Designing a minibinder for a helical face of a DUF6306 protein

A protein surface that mixes aromatic, aliphatic and charged groups poses two problems at once: a binder must shield the nonpolar parts from water while leaving the polar parts either solvated or paired. The site considered here, on a bacterial DUF6306 domain-containing protein, is a helical surface of this kind, and the candidate binder is a 79-residue miniprotein. All structures described, and all gains, losses and neutral effects, are computational estimates rather than measurements.

Target sequence: MEPALEEILNLLLESERAGVIALDSLVAQVENGELKHLLTTSREDEGTAVRELEDLIRSAGGIASQRIGPFAAKVAGAGALSQQLNLLIHGEEWVARKVEEALALATASGPIRDYLQKMARRHRFEVEWGRAELIRLMNTLQSAN

Starting binder sequence: MLDVFEALSYFNFDPEELRRAFLEIAKELGLSPSEQERWLEKMEDYFFQGPVDPRLARFSPDEFIRFLFDKLKDEFLRR

Predicted structure:
């Protein structure tokens, strides 16, 4: 496996592991409703992504990292729920950019490129509805007075 | 486009003060808009990949932005 591609796939793996931890904490803070459902679904999808990235890296002859990225601690330290959600969403956009960088390295068609394209679509959807839910949450807080 | 200053406000910084500090230093360095965007991407990468450093919580917004410029400038200047 090309070293640069292996490095960025492991960055994505470490980031998804951190995302699972961050989402798990956020799900625990949100009451029942659409936001809790969306966060729960995202947590499940990121957990699946961890296993899929591990398998992709190993199948291509790489070594899957055992590390967890520092993002979860940063989300937990962001303060109020709305600030934690905003940081989570920004982190998802950052991951989307890293996926595009990985796609630029994975020029040959194959399982890695196919997976990265799926990952890019998932993160774009999560950013889009995450932004909408943050706006709705802020409006709800204002209305509750 | 995500507002990187909201992400960088992790240590209870005011995002608008971070933006002001960034623009002042960018002007000091003569950075074009495209160079400013690339610097913000580097600062974002540092934030999401770097360790939690409690000393950063003691910085003013100006000190924090200058720290990031100095940190990433060293990586760029190494050959």

Each trial modifies the parent, meaning the best design so far, and is compared with it. Substitutions are carried forward only when the variant becomes the new parent.

The first trial, G50S, is favored by the calculation and becomes the parent. The starting design has no reliable modelled position on the target, whereas the variant does, with loop residue Ser50 hydrogen bonding to target Lys74 through both backbone and side chain. Serine is less flexible than glycine, so it may help by steadying the loop where its backbone can meet the lysine.

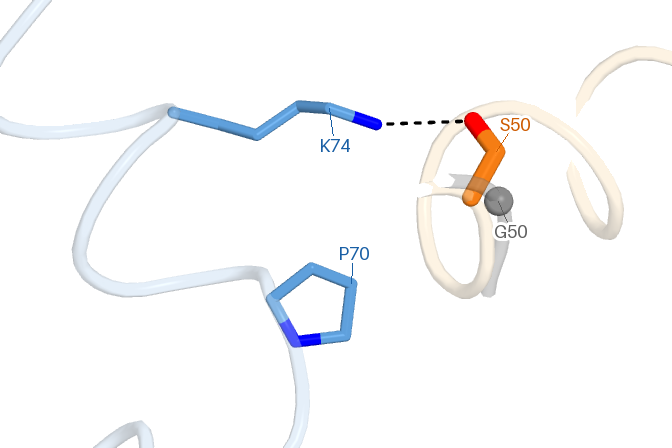
G50S near target Pro70 and Lys74, with the old side chain in gray, the new one in orange and target residues in blue. The close-ups each come from a single predicted structure, whose polar contacts are dashed; a bond that most other predictions lack is treated as absent in the text.

The combination of F48I, Q49F and S50Q is strongly disfavored. In the parent's third helix, Phe48 lies against target Phe71, His90, Gly91 and Trp94, and Gln49 rests on target Leu11 and Trp94. The variant cannot be placed with confidence. Exchanging a flat ring for branched isoleucine could spoil the fit, but so could the added bulk at position 49 or the longer side chain at 50.

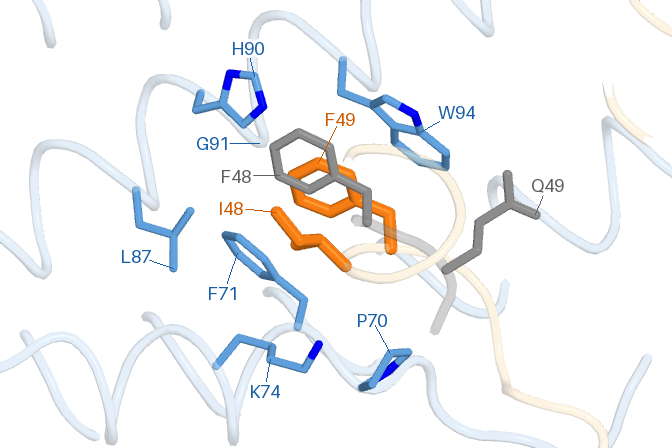
F48I and Q49F among target Pro70, Phe71, Lys74, Leu87, His90, Gly91 and Trp94.

A7G is neutral. Ala7, in the binder's first helix, has no consistent target contact, and glycine only grazes target Leu87 and His90. Elsewhere, binder Leu2 gains packing against target Ile89 and Arg131, and binder Asn12 a hydrogen bond to target Gln83, while binder Tyr10 and Glu44 lose their packing on target Leu87 and Trp94, respectively. These shifts may roughly cancel.

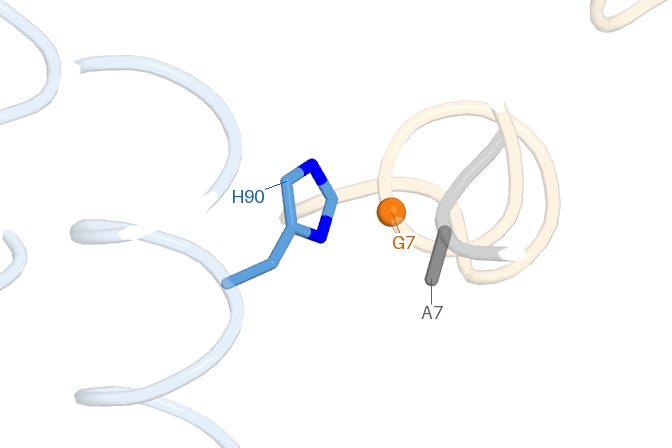
A7G beside target His90.

The calculation strongly disfavors F48H. Without the phenyl ring that contacts target Phe71, His90, Gly91 and Trp94, the binder has no dependable placement. Because Gly91 lacks a side chain, it probably leaves a hollow among the target's rings that suits a large nonpolar group. Histidine is also aromatic, but it is smaller and more polar, and therefore costlier to bury.

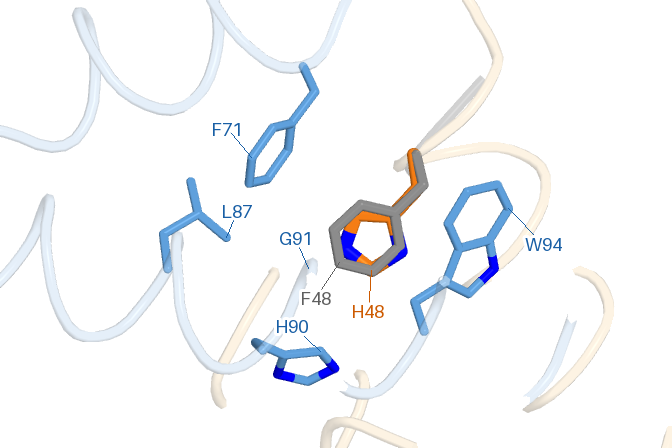
F48H laid onto the parent's pose, with target Phe71, Leu87, His90, Gly91 and Trp94.

F69Y makes no appreciable difference. Neither ring at this position in the binder's fifth helix keeps contact with the target, so the added hydroxyl has no partner there. A backbone hydrogen bond appears between binder Asp3 and target His90, while binder Tyr10 loses its packing against target Leu87.

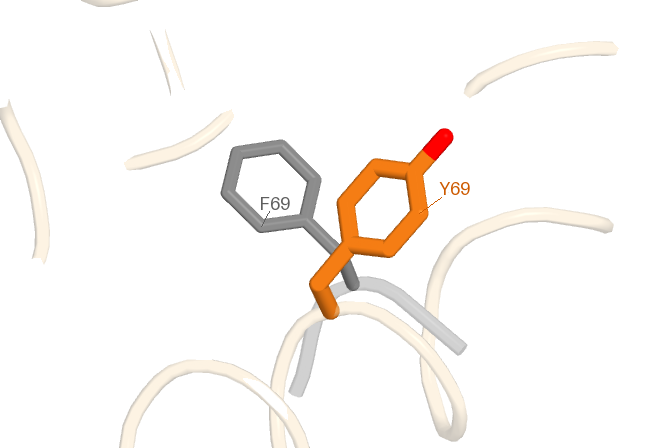
F69Y, with no target residue near enough to be drawn.

M1R is also neutral. The binder's terminal methionine has no regular partner on the target, and arginine brings a positive charge close to target Arg97. Any repulsion may be offset by new packing of binder Leu2 against target Ile89, Glu93 and Arg131, or softened by the mobility of the chain end.

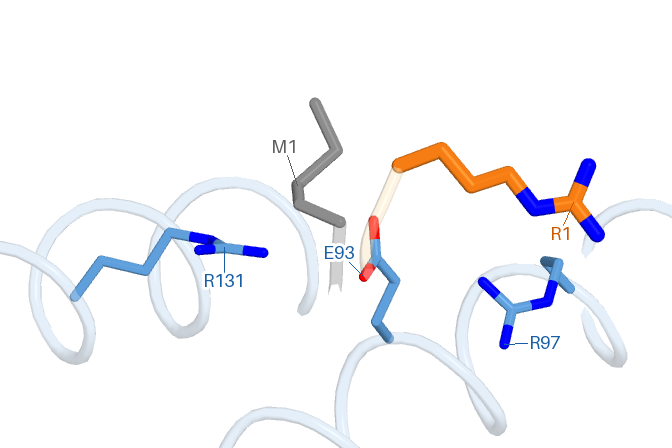
M1R near target Glu93, Arg97 and Arg131.

Together, M1Q, Y10A and E44R are disfavored by the calculation. In the parent, Tyr10 covers target Ala78 and Leu87, while Glu44 lies against target Trp94 and forms a salt bridge with target Arg97. Alanine removes the ring, arginine reverses the charge, and the modelled complex becomes uncertain. Either is a likelier cause than the change at the noncontacting Met1, although the trial does not separate them.

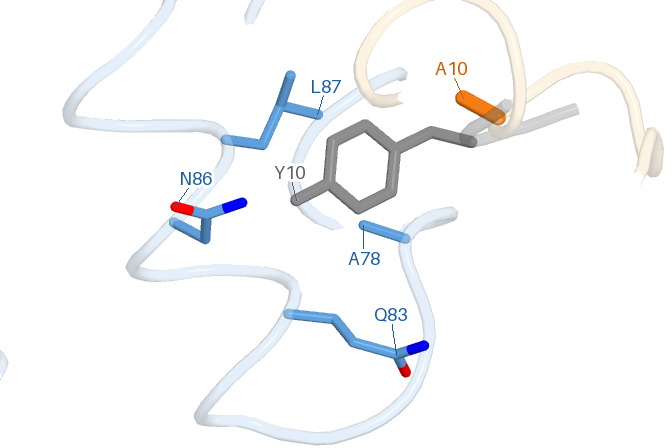
Y10A with target Ala78, Gln83, Asn86 and Leu87.

F47S is disfavored by a wide margin. Binder Phe47, in the third helix, packs against target Lys74 and Leu87 and makes a backbone hydrogen bond to that lysine. Serine could in principle keep the backbone bond, yet no convincing arrangement remains. This suggests that the ring matters, covering the leucine and the hydrocarbon stem of the lysine.

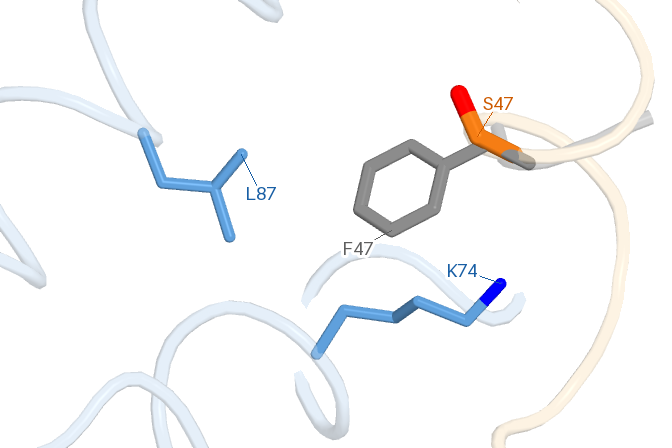
F47S superimposed on the parent's pose, beside target Lys74 and Leu87.

The calculation is indifferent to M1L, L2S and W39Y made together. Binder positions 1 and 39 have no lasting target contact before or after. Serine gives up the packing of Leu2 against target His90, but binder Glu6 comes to rest on that histidine, perhaps compensating.

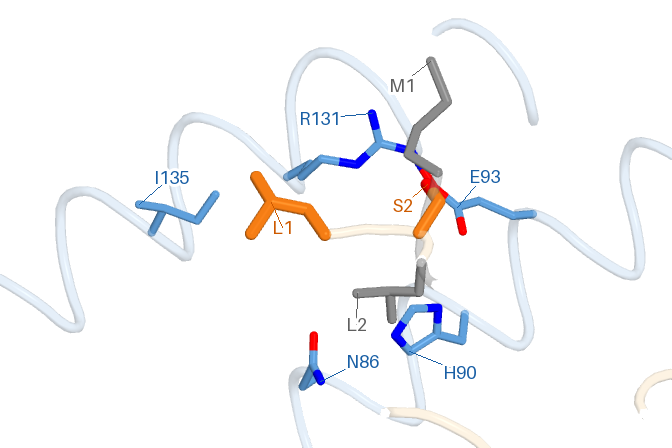
L2S and M1L near target Asn86, His90, Glu93, Arg131 and Ile135.

L2R leaves the estimate essentially unchanged. The side chain moves from target His90 to target Arg97, where it packs despite their shared positive charge. Binder Asn12 gains a hydrogen bond to target Gln83, and binder Phe48 reaches target Leu87. The binder's amino terminus appears to tolerate quite different chemistries.

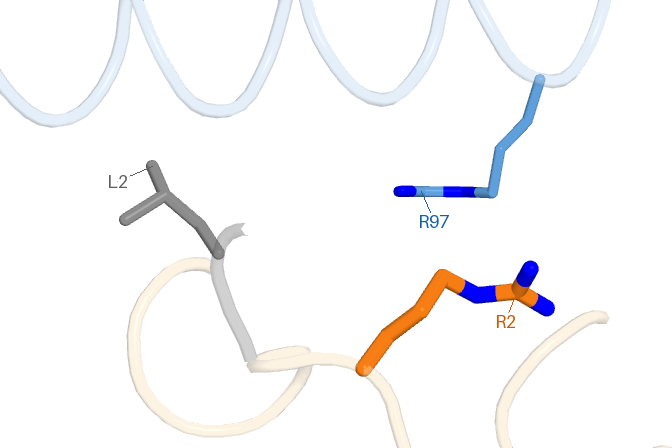
L2R beside target Arg97, with the parent laid onto the variant's pose.

S50T is neither favored nor disfavored. Threonine retains the backbone hydrogen bond to target Lys74 but not the side-chain one, and binder Val52 loses contact with target Ala73. The serine hydroxyl's bond thus seems dispensable, which is consistent with G50S acting mainly through the loop backbone.

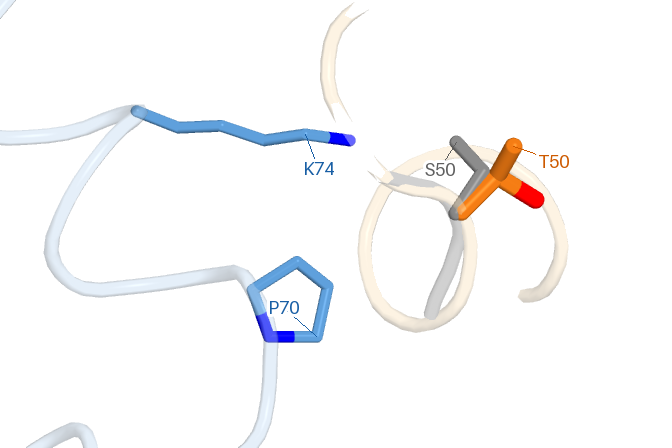
S50T with target Pro70 and Lys74.

The calculation favors P54E, which joins Ser50 in the new parent. Neither proline nor glutamate at this position in the binder's fourth helix holds a target contact, so the contacts do not explain the gain. An effect on helix geometry or overall charge is possible.

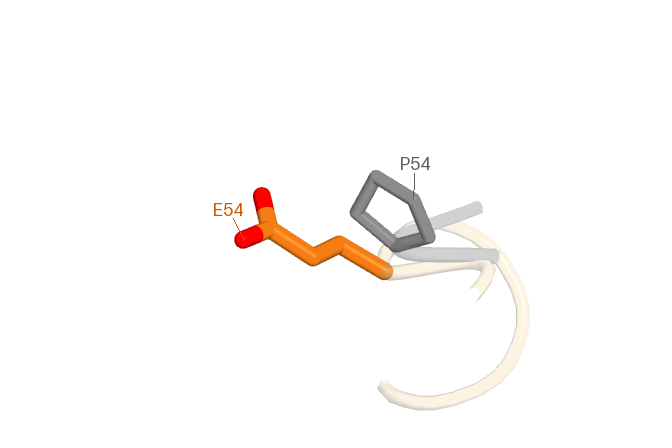
P54E, with no target residue within drawing distance.

R19E has a neutral effect. This position in the binder's second helix does not engage the target with either charge. Binder Leu2 loses its packing against target His90, at no evident cost.

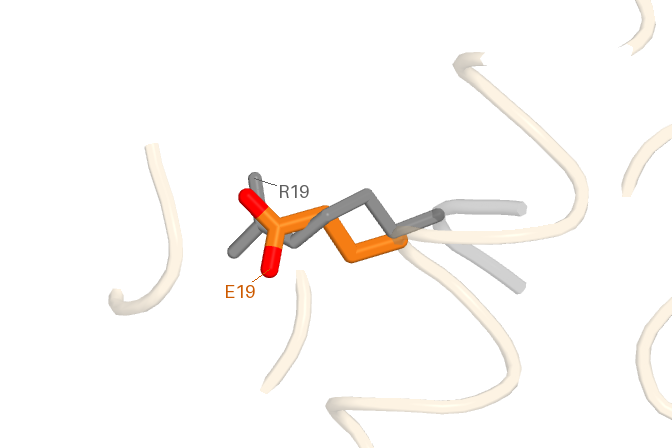
R19E, with no target residue close enough to appear.

A7V is strongly favored by the calculation and is carried forward. In this parent Ala7 only brushes target His90, whereas valine, with two more carbons, packs against it. Nearby, binder Glu6 and Tyr10 gain hydrogen bonds to target Asn86, and Tyr10 gains another to the backbone of target Gln83 while leaving target Lys74 and Gly77. Valine plausibly fills a gap and reseats the first helix. Alanine and glycine would both be too small to do so, which fits their similar outcomes.

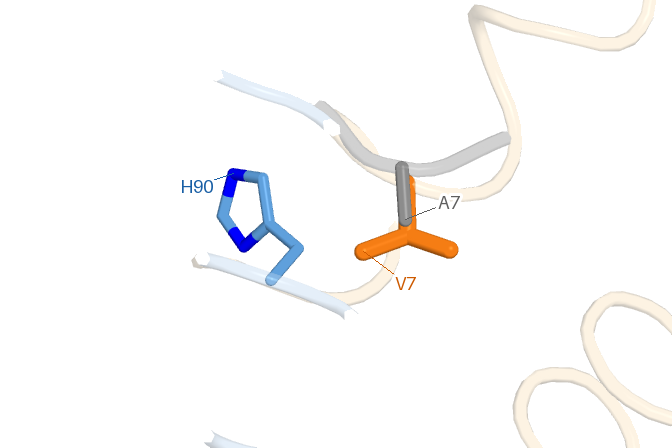
A7V beside target His90.

The set L2S, F11D and L29K is favored and gives the next parent. Binder positions 2 and 29 lack persistent target contacts in both designs, and aspartate loses the glancing contact of Phe11 with target Lys74. The contacts therefore offer no explanation. All three substitutions replace hydrophobic side chains with polar ones, which may suit the binder's surface, but none can be credited individually.

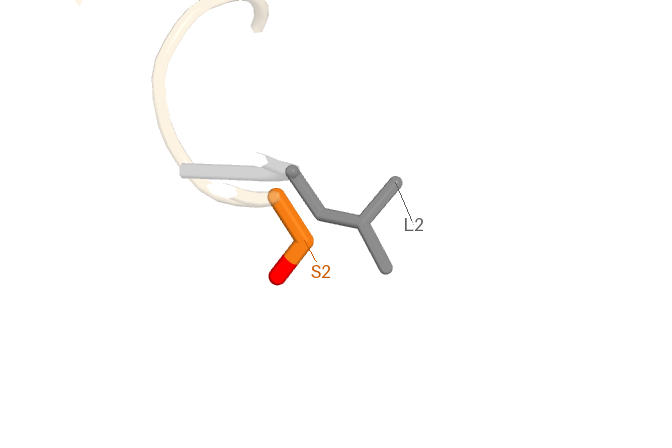
L2S, with no target residue near enough to be shown.

D3I, Y10P and F48R in combination are strongly disfavored. In the parent, Asp3 rests on target His90 near the like-charged target Glu93, Tyr10 packs against target Ala78, Gln83 and Leu87 while hydrogen bonding to Gln83 and Asn86, and Phe48 sits among the target's aromatic rings. The variant has no well-defined placement. Proline removes the tyrosine's ring and hydroxyl and may distort the helix, while arginine brings charge to a position where even histidine is disfavored. Either could outweigh any relief of repulsion at position 3.

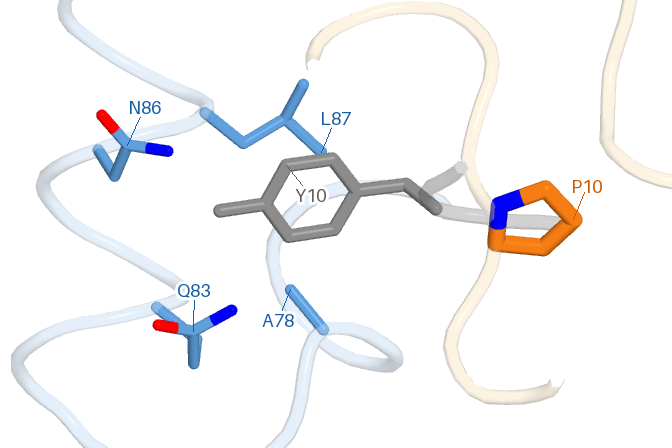
Y10P laid onto the parent's pose, with target Ala78, Gln83, Asn86 and Leu87.

The best design overall carries L2S, A7V, F11D, L29K, G50S and P54E. The calculation strongly favors it over the starting design and predicts its interface with confidence.

Final binder sequence: MSDVFEVLSYDNFDPEELRRAFLEIAKEKGLSPSEQERWLEKMEDYFFQSPVDERLARFSPDEFIRFLFDKLKDEFLRR

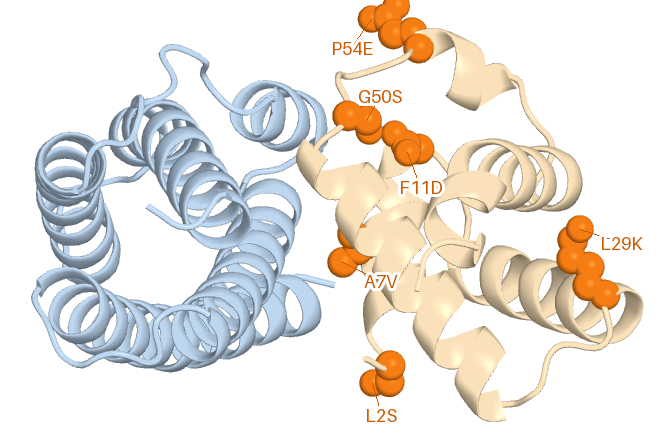
The whole final complex, with the target in pale blue, the binder in pale orange and side chains that differ from the start as orange spheres.

Against this target, the predictions favor an interface built around two adjacent nonpolar rings: binder Phe48 among target Phe71, His90, Gly91 and Trp94, and binder Phe47 across target Lys74 and Leu87. Beside them, binder Glu44 and Asp45 pair with target Arg97 and Lys98, and binder Gln49 and Val52 extend the packing, although none of these four is tested alone. At binder position 50, serine is preferred to glycine and threonine serves about as well, both keeping a backbone hydrogen bond to target Lys74.

On the binder's first helix, the predictions favor a compact hydrophobic side chain at position 7, with valine large enough to pack against target His90. It is accompanied by Glu6 and Tyr10, which hydrogen bond to target Asn86. Polar residues are accommodated at the noncontacting binder positions 2, 11, 29 and 54. The clearest changes to avoid are smaller or more polar replacements for Phe47 and Phe48. Removing Tyr10 or making position 44 positive also appears unfavorable, though that evidence comes only from combined substitutions.